Paired swaps in a minibinder against a YbaB/EbfC family protein

The target was a YbaB/EbfC family nucleoid-associated protein from Glycomyces, and the binder was a 78-residue minibinder.

Target sequence: MSDSSEAMQARTREIERMAAEARGEAVSEHGEVRVVAAAGGRIEELDLRMSAFELSGLELGELIVSTLRSAESQLDAQLTSAIQAAMGSLGAFTTEEEGR

Starting binder sequence, the first template: SRRRLEERLERARRDLARRLLSLINSFEERRRRAEEEGEDEETRREYDRRLPSMIGSAWDEGLSDEEKAAIFSFLASQ

Co-folded model of the target and the binder:
Amino acid sequence: MSDSSEAMQARTREIERMAAEARGEAVSEHGEVRVVAAAGGRIEELDLRMSAFELSGLELGELIVSTLRSAESQLDAQLTSAIQAAMGSLGAFTTEEEGR
Amino acid sequence: SRRRLEERLERARRDLARRLLSLINSFEERRRRAEEEGEDEETRREYDRRLPSMIGSAWDEGLSDEEKAAIFSFLASQ
Repeated sequence: MSDSSEAMQARTREIERMAAEARGEAVSEHGEVRVVAAAGGRIEELDLRMSAFELSGLELGELIVSTLRSAESQLDAQLTSAIQAAMGSLGAFTTEEEGR
Repeated sequence: SRRRLEERLERARRDLARRLLSLINSFEERRRRAEEEGEDEETRREYDRRLPSMIGSAWDEGLSDEEKAAIFSFLASQ
């Protein structure tokens, strides 16, 4: 059925666009590190304040990893929420969970 | 002068952040490939355990002794 196939293709393109544009951001507790995560798990931005250099190399490494994991979690949450909203508005979400 | 020291420190900060960003993205790509090949949570935890020390080493190796001295001098003056 061409109309149903076209609707599915349009939904897929919308989801792909949303995924490509999604960003997650996190800032460390004291502002030393800011990270922006983008599509595909790529880290798009890493900003360090001068206060970051008061840390030892290991302390800085741990803080950066903690901050980037937070940014990735925010990205995942935002993407999941946006996809669920897009799938729910098109009615496709309930099909996956049939029997529920 | 103080202004010249601050400019060098800001350049070192940007250069370090740039190099760390590249290292992190390379590391994350390897981690993602390992997950796609069926690696489990233990493999992910191993990657997470190694990344902080890799970043710390890049910090130490990515700055000259002169740049480190400039950072120290700047922080001591705050």

All structures and all statements about binding in this section rest on computed models and interface scores, not on experimental data.

1. The first mutant carried the swaps L20E and G56A. In the template, L20 on binder helix 1 packed against the target's L46, while G56 on helix 2 only grazed the target's G57. Computed binding went down sharply, and the template was kept. The model gave no reliable placement for this mutant, so its new contacts could not be read. A likely reason is that E20 put a negative charge where a nonpolar side chain had met L46, although G56A was not tested apart from it.

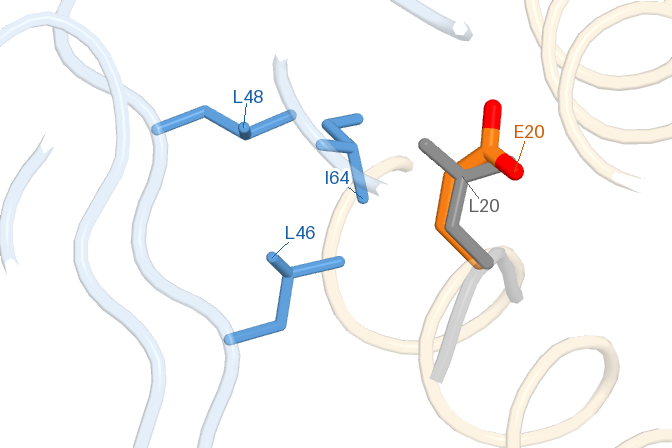
L20E, with the old side chain in gray, the new one in orange and the target's L46, L48 and I64 in blue. Dashes in these pictures mark polar contacts in a single prediction; some don't hold up in repeat predictions, and the text doesn't count them.

2. The next mutant combined P52L and L75E. P52, on helix 2, had packed against the target's G61, E62 and V65; L75, on helix 3, had packed against F53 and E54. The predicted effect was strongly negative, and the template stayed. L52 now touched L58, G61 and E62 but no longer V65, and E75 sat close to the target's E54. The binder's F74 also lost M50, while R31 gained a salt bridge with E72. Repulsion between E75 and E54 probably contributed, but the pair does not show how much.

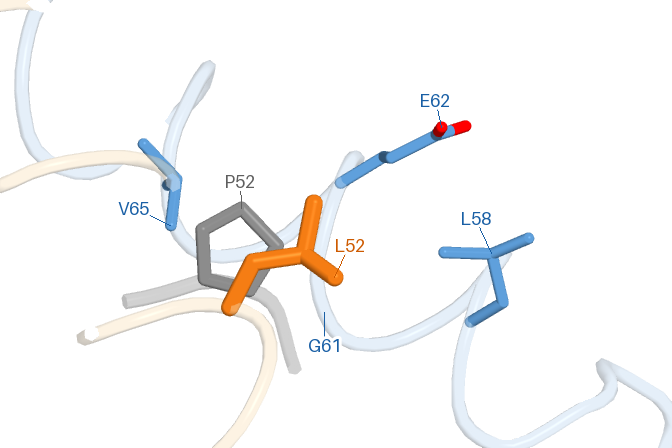
P52L beside the target's L58, G61, E62 and V65.

3. In this mutant R31 became K and W59 became F. R31 had lain near the target's R69, a like charge, and W59 had packed against F53. Predicted binding was improved, and the mutant became the new template. K31 still sat near R69. F59 kept F53 and added G57 and L60, while the neighboring D60 formed a side-chain hydrogen bond to the backbone of G57. The smaller aromatic ring may have fitted this surface better, though R31K could have shared in the gain.

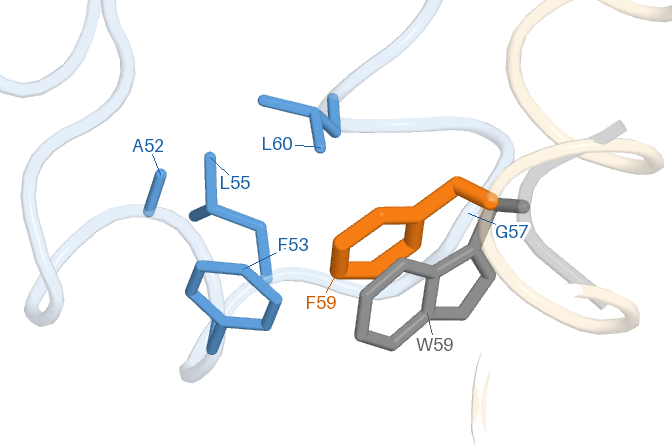
W59F beside the target's A52, F53, L55, G57 and L60.

4. R13E and I71L followed. R13, on helix 1, had made a side-chain hydrogen bond to the backbone of the target's L48 and packed against L48, R49, M50 and F53; I71, on helix 3, had packed against M50 and F53. The swaps were predicted to destabilize the complex severely, so the template was unchanged. E13 kept the hydrogen bond but touched only L48 and F53, L71 kept only F53, and A17 lost L48. The shorter, oppositely charged side chain at 13 was probably a poor substitute for arginine, with I71L as a possible second cause.

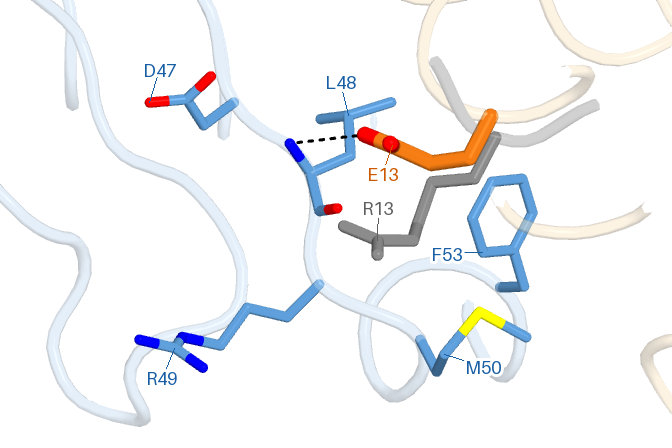
R13E beside the target's D47, L48, R49, M50 and F53.

5. A17L was paired with F59M. A17 had packed against the target's L48, and F59 against F53, G57 and L60. This mutant brought a predicted loss, and the template was retained. L17 reached both L46 and L48, and M59 kept F53 and L60 but not G57. R13 gave up L48 and R49 while gaining a salt bridge with D47; L21 lost E45, and F72 gained F53. The added bulk at 17 may have disturbed its neighbors on helix 1, but the swap at 59 could also have mattered.

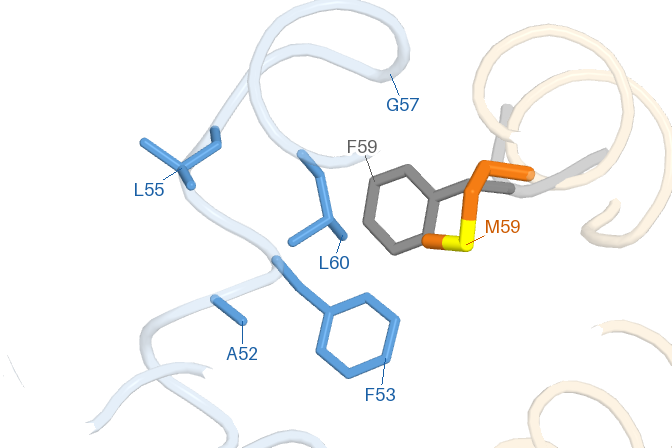
F59M beside the target's A52, F53, L55, G57 and L60.

6. Here the swaps were R13F and E28V. R13 had the hydrogen bond and packing described above, and E28 had formed a salt bridge with the target's R69 while lying near the like-charged E72. Computed binding went down, and the template stood. F13 packed against M50 and F53 only, and V28 just brushed G40, G41 and R42. L9 lost M50 and L21 lost E45. Neither new side chain could form the polar link it replaced, which is a plausible reason for the loss.

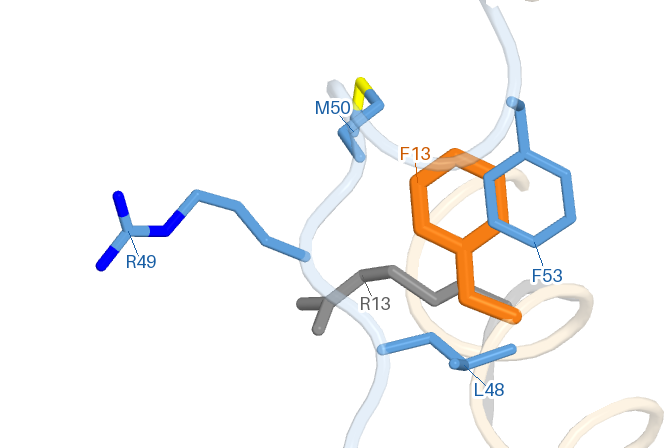
R13F beside the target's L48, R49, M50 and F53.

7. This mutant joined L16K to E28D. L16 had packed against the target's F53, and E28 had its salt bridge with R69. Predicted binding was greatly reduced, leaving the template in place. No dependable pose was obtained, so the new contacts are unknown. Lysine's charge was probably unwelcome where leucine had met an aromatic ring, but the contribution of E28D remained open.

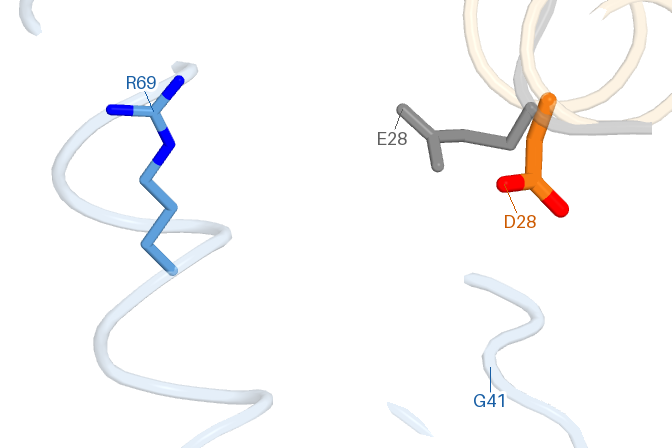
E28D, made together with L16K, beside the target's G41 and R69.

8. E28D was then combined with L9K. L9, near the start of helix 1, had packed against the target's M50; E28 had the same role as before. A large predicted loss resulted, and the template was not replaced. Again the model settled on no trustworthy arrangement. Placing a charge against the nonpolar M50 is a likely cause, yet E28D was present in both this mutant and the previous one and was never tested alone.

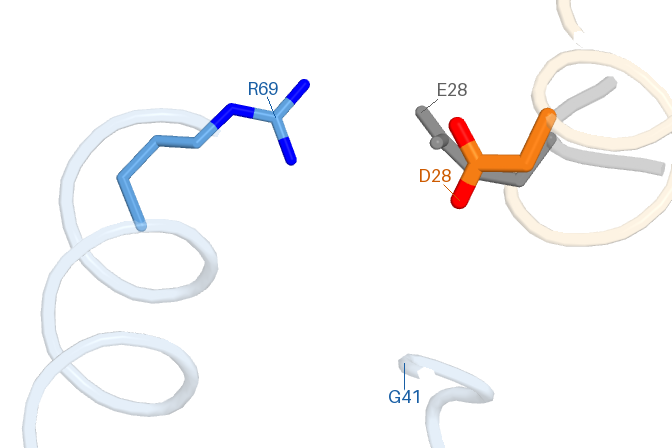
E28D, made together with L9K, beside the target's G41 and R69.

9. L20W and I71F enlarged two nonpolar side chains. L20 had made only light contact with the target's L46, L48 and I64, and I71 had packed against M50 and F53. The predicted effect was strongly negative, and the template was kept. W20 nevertheless packed against L46, L48, L60 and I64, and F71 held the same two residues as I71. The contacts alone therefore do not explain the result; strain from fitting the larger side chains is one possibility.

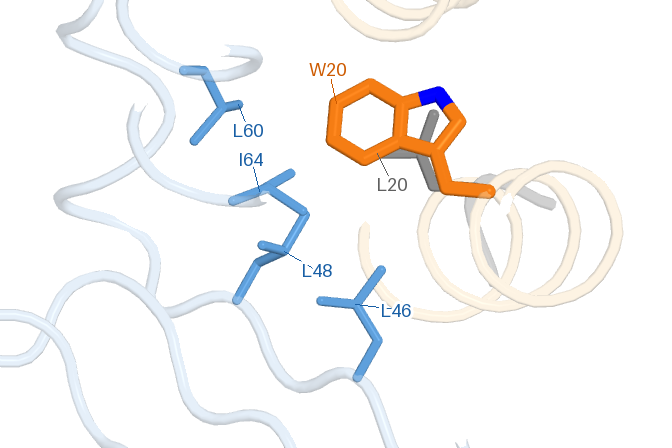
L20W beside the target's L46, L48, L60 and I64.

10. A17Y and F59I were introduced together. A17 had touched the target's L48, and F59 had packed against F53, G57 and L60. Computed binding fell steeply, and the template remained. Y17 gained hydrogen bonds to D47 and to the backbone of L48, as well as packing against both residues. I59, however, kept only L60, while R13 lost L48 and R49 and L21 lost E45. Tyrosine's bulk may have cost more than its new bonds returned, though the lost aromatic contact at 59 is an equally fair suspect.

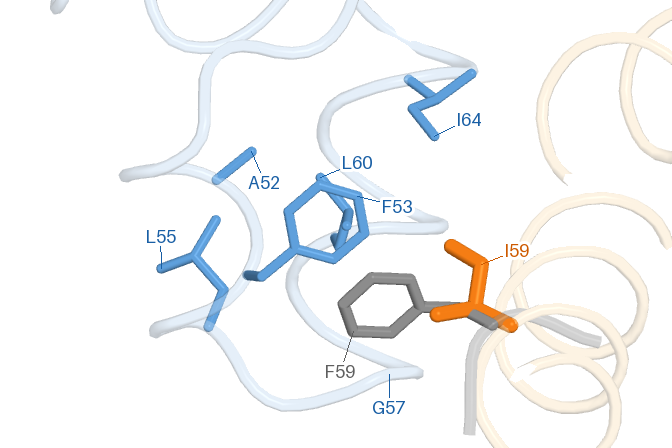
F59I beside the target's A52, F53, L55, G57, L60 and I64.

11. The swaps were now L21N and L51K. L21 had packed against the target's I43, E44, E45 and L46, and L51, on helix 2, against V65. The mutant was predicted to destabilize the complex by a wide margin, and the template did not change. No confident model of the bound state emerged. Both swaps put polar groups where leucine had made nonpolar contacts, which probably weakened the packing; their separate effects are unknown.

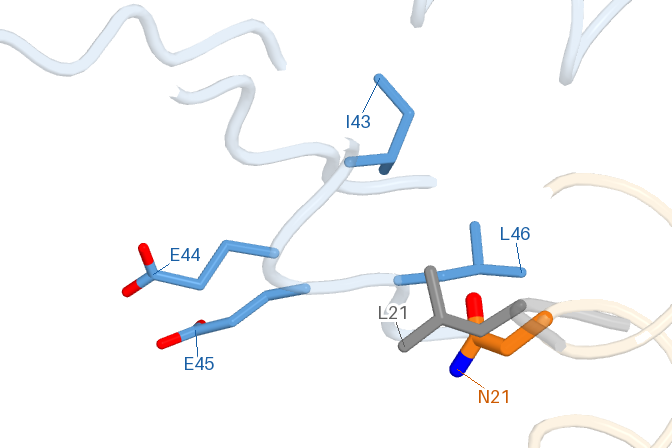
L21N, laid onto the earlier design's pose, beside the target's I43, E44, E45 and L46.

12. L9A and D60E came next. L9 had packed against the target's M50, and D60 had made its side-chain hydrogen bond to the backbone of G57. This was a predicted gain, and the mutant became the new template. A9 still touched M50, and E60 kept the hydrogen bond while also packing against G57. The longer acidic side chain may have helped by adding that contact, but the two swaps were not separated.

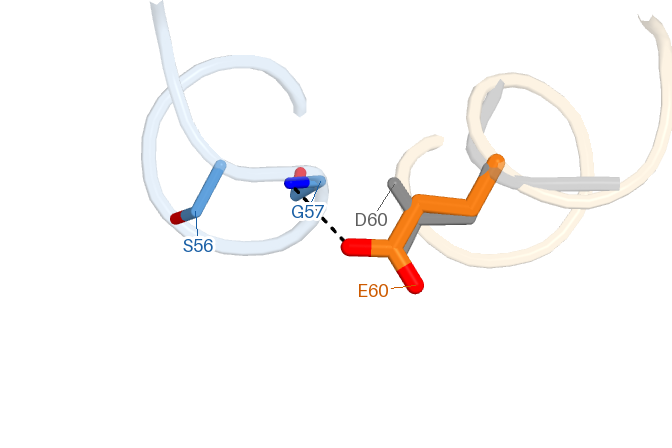
D60E beside the target's S56 and G57.

13. Built on the new template, this mutant held A9W and I55V. A9 had packed against the target's M50, and I55, on helix 2, against G61 and I64. Predicted binding was much reduced, so the template held. W9 touched M50 and F53, and V55 kept both of the old contacts. L20 gained L46, but R13 lost R49 and M50, and A17 lost L48. The large tryptophan may have shifted helix 1 away from its better fit.

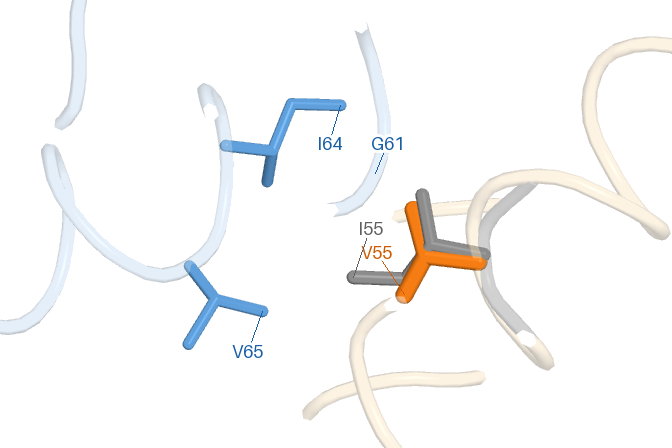
I55V beside the target's G61, I64 and V65.

14. I24V was joined to F74W. I24 had packed against the target's L68, and F74, on helix 3, against M50. Predicted binding was essentially unchanged, and the template was kept. V24 still met L68, W74 still met M50, and L21 gained E44. Both swaps preserved nonpolar character, which fits the flat result.

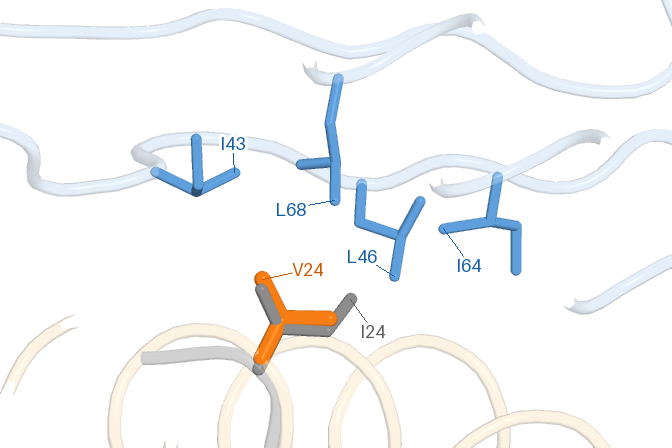
I24V beside the target's I43, L46, I64 and L68.

15. I24V appeared again, this time with P52A. I24 had touched the target's L68, and P52 had packed against G61, E62 and V65. Computed binding neither rose nor fell appreciably, and the template stayed. V24 met I43 and L68; A52 kept G61 and E62 but lost V65, which D48 now touched. K31 also packed against R69. These small gains may have offset the lost contact.

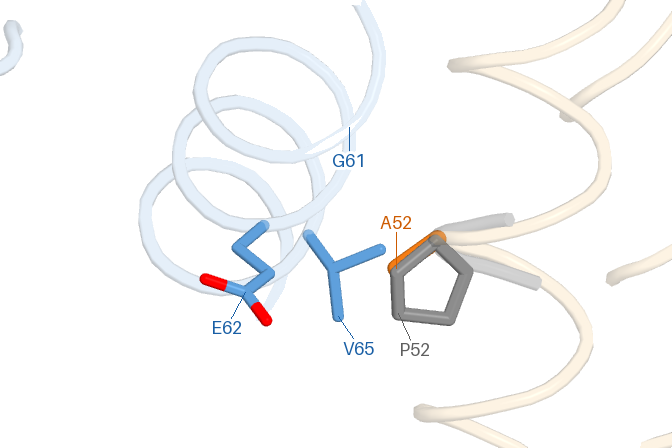
P52A beside the target's G61, E62 and V65.

16. L21I and I24H altered neighboring turns of helix 1. L21 had packed against the target's I43, E45 and L46, and I24 against L68. The predicted loss was large, and the template survived. I21 kept all three contacts, while H24 made a side-chain hydrogen bond to the backbone of G41 and packed against I43 and L68. L16 gained L48, and A17 and L20 gained L46, but R13 lost L48 and R49, and N25 lost I43. A polar ring at 24 may have suited this nonpolar spot poorly, but the contacts give no clear explanation.

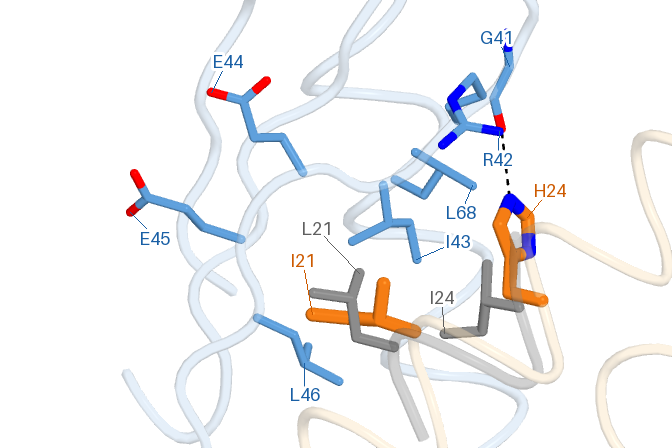
L21I and I24H beside the target's G41, R42, I43, E44, E45, L46 and L68.

17. A9P and A12I were made near the start of helix 1. A9 had packed against the target's M50, whereas A12 had no steady contact with the target. The predicted effect was close to nil, and the template was retained. P9 only skimmed M50, I12 still met nothing, and I71 gained M50. That gain may have made up for the weakened contact at 9.

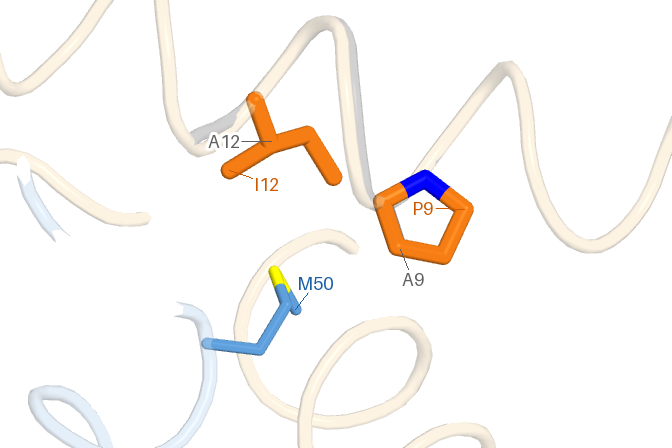
A9P and A12I beside the target's M50.

18. P52A returned alongside F74Y. P52 had packed against the target's G61, E62 and V65, and F74 against M50. Predicted binding held level, so the template was not replaced. A52 kept all three contacts, Y74 kept M50, and D48 gained V65. The preserved contacts are consistent with the lack of change.

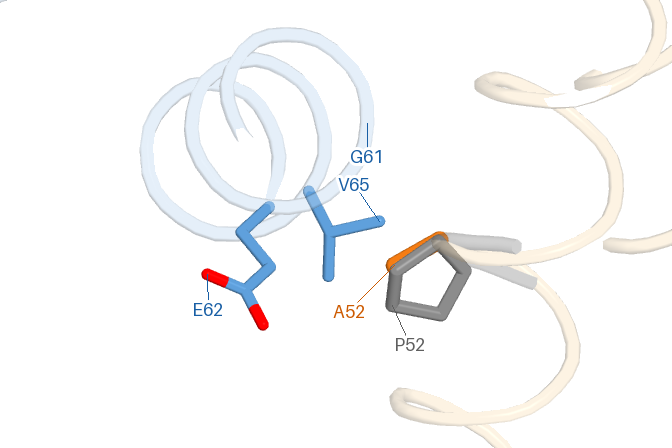
P52A beside the target's G61, E62 and V65.

The best design overall was therefore the mutant carrying L9A and D60E on top of R31K and W59F. Its computed binding was far above that of the starting design.

Final binder sequence: SRRRLEERAERARRDLARRLLSLINSFEERKRRAEEEGEDEETRREYDRRLPSMIGSAFEEGLSDEEKAAIFSFLASQ

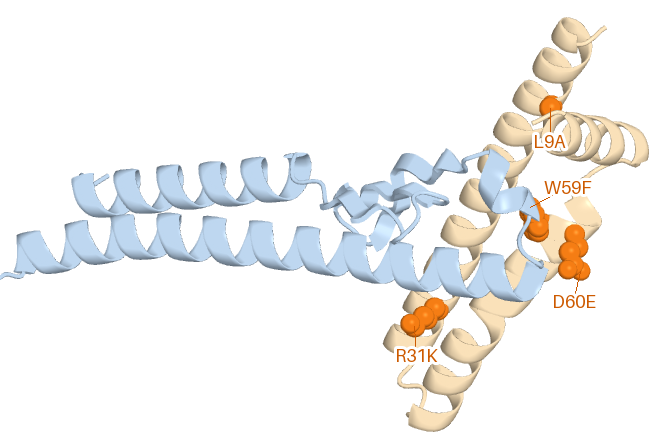
The whole final complex, with the target in pale blue, the binder in pale orange and the side chains that differ from the start as orange spheres.

What this target wants from a binder, as far as the predictions go, is a mostly nonpolar helix 1 laid along its I43 to L48 stretch and M50, supported by helices 2 and 3 around F53, G57, G61 and V65. On helix 1, the predictions favored leucine at 16, 20 and 21; every mutant with a charged or polar residue there lost heavily, although always with a second swap. R13 deserves to be kept, since both E and F came with losses and neither matched its combination of hydrogen bond and broad packing. Position 17 favored small alanine: L and Y both accompanied losses, even with added contacts. Position 9 accepted A or P, while K and W appeared in poor pairs.

On helix 2, phenylalanine at 59 was favored over W, M and I, and an acidic residue at 60 suited the backbone of G57, with E in the best design. L51 is best left nonpolar, though only one paired swap tested it. Position 52 tolerated alanine, position 24 tolerated valine, and position 74 tolerated W or Y, so these sites offer some freedom within similar chemistry. The case for glutamate at 28 is weaker, because its replacements always came with another disruptive candidate.

The main things to avoid are charges set against the target's nonpolar residues, negative charge near its E54, and bulky side chains at 9, 17 or 20. Added contacts did not guarantee a predicted gain, and because the swaps came in pairs, most of these preferences remain provisional until each is tested alone.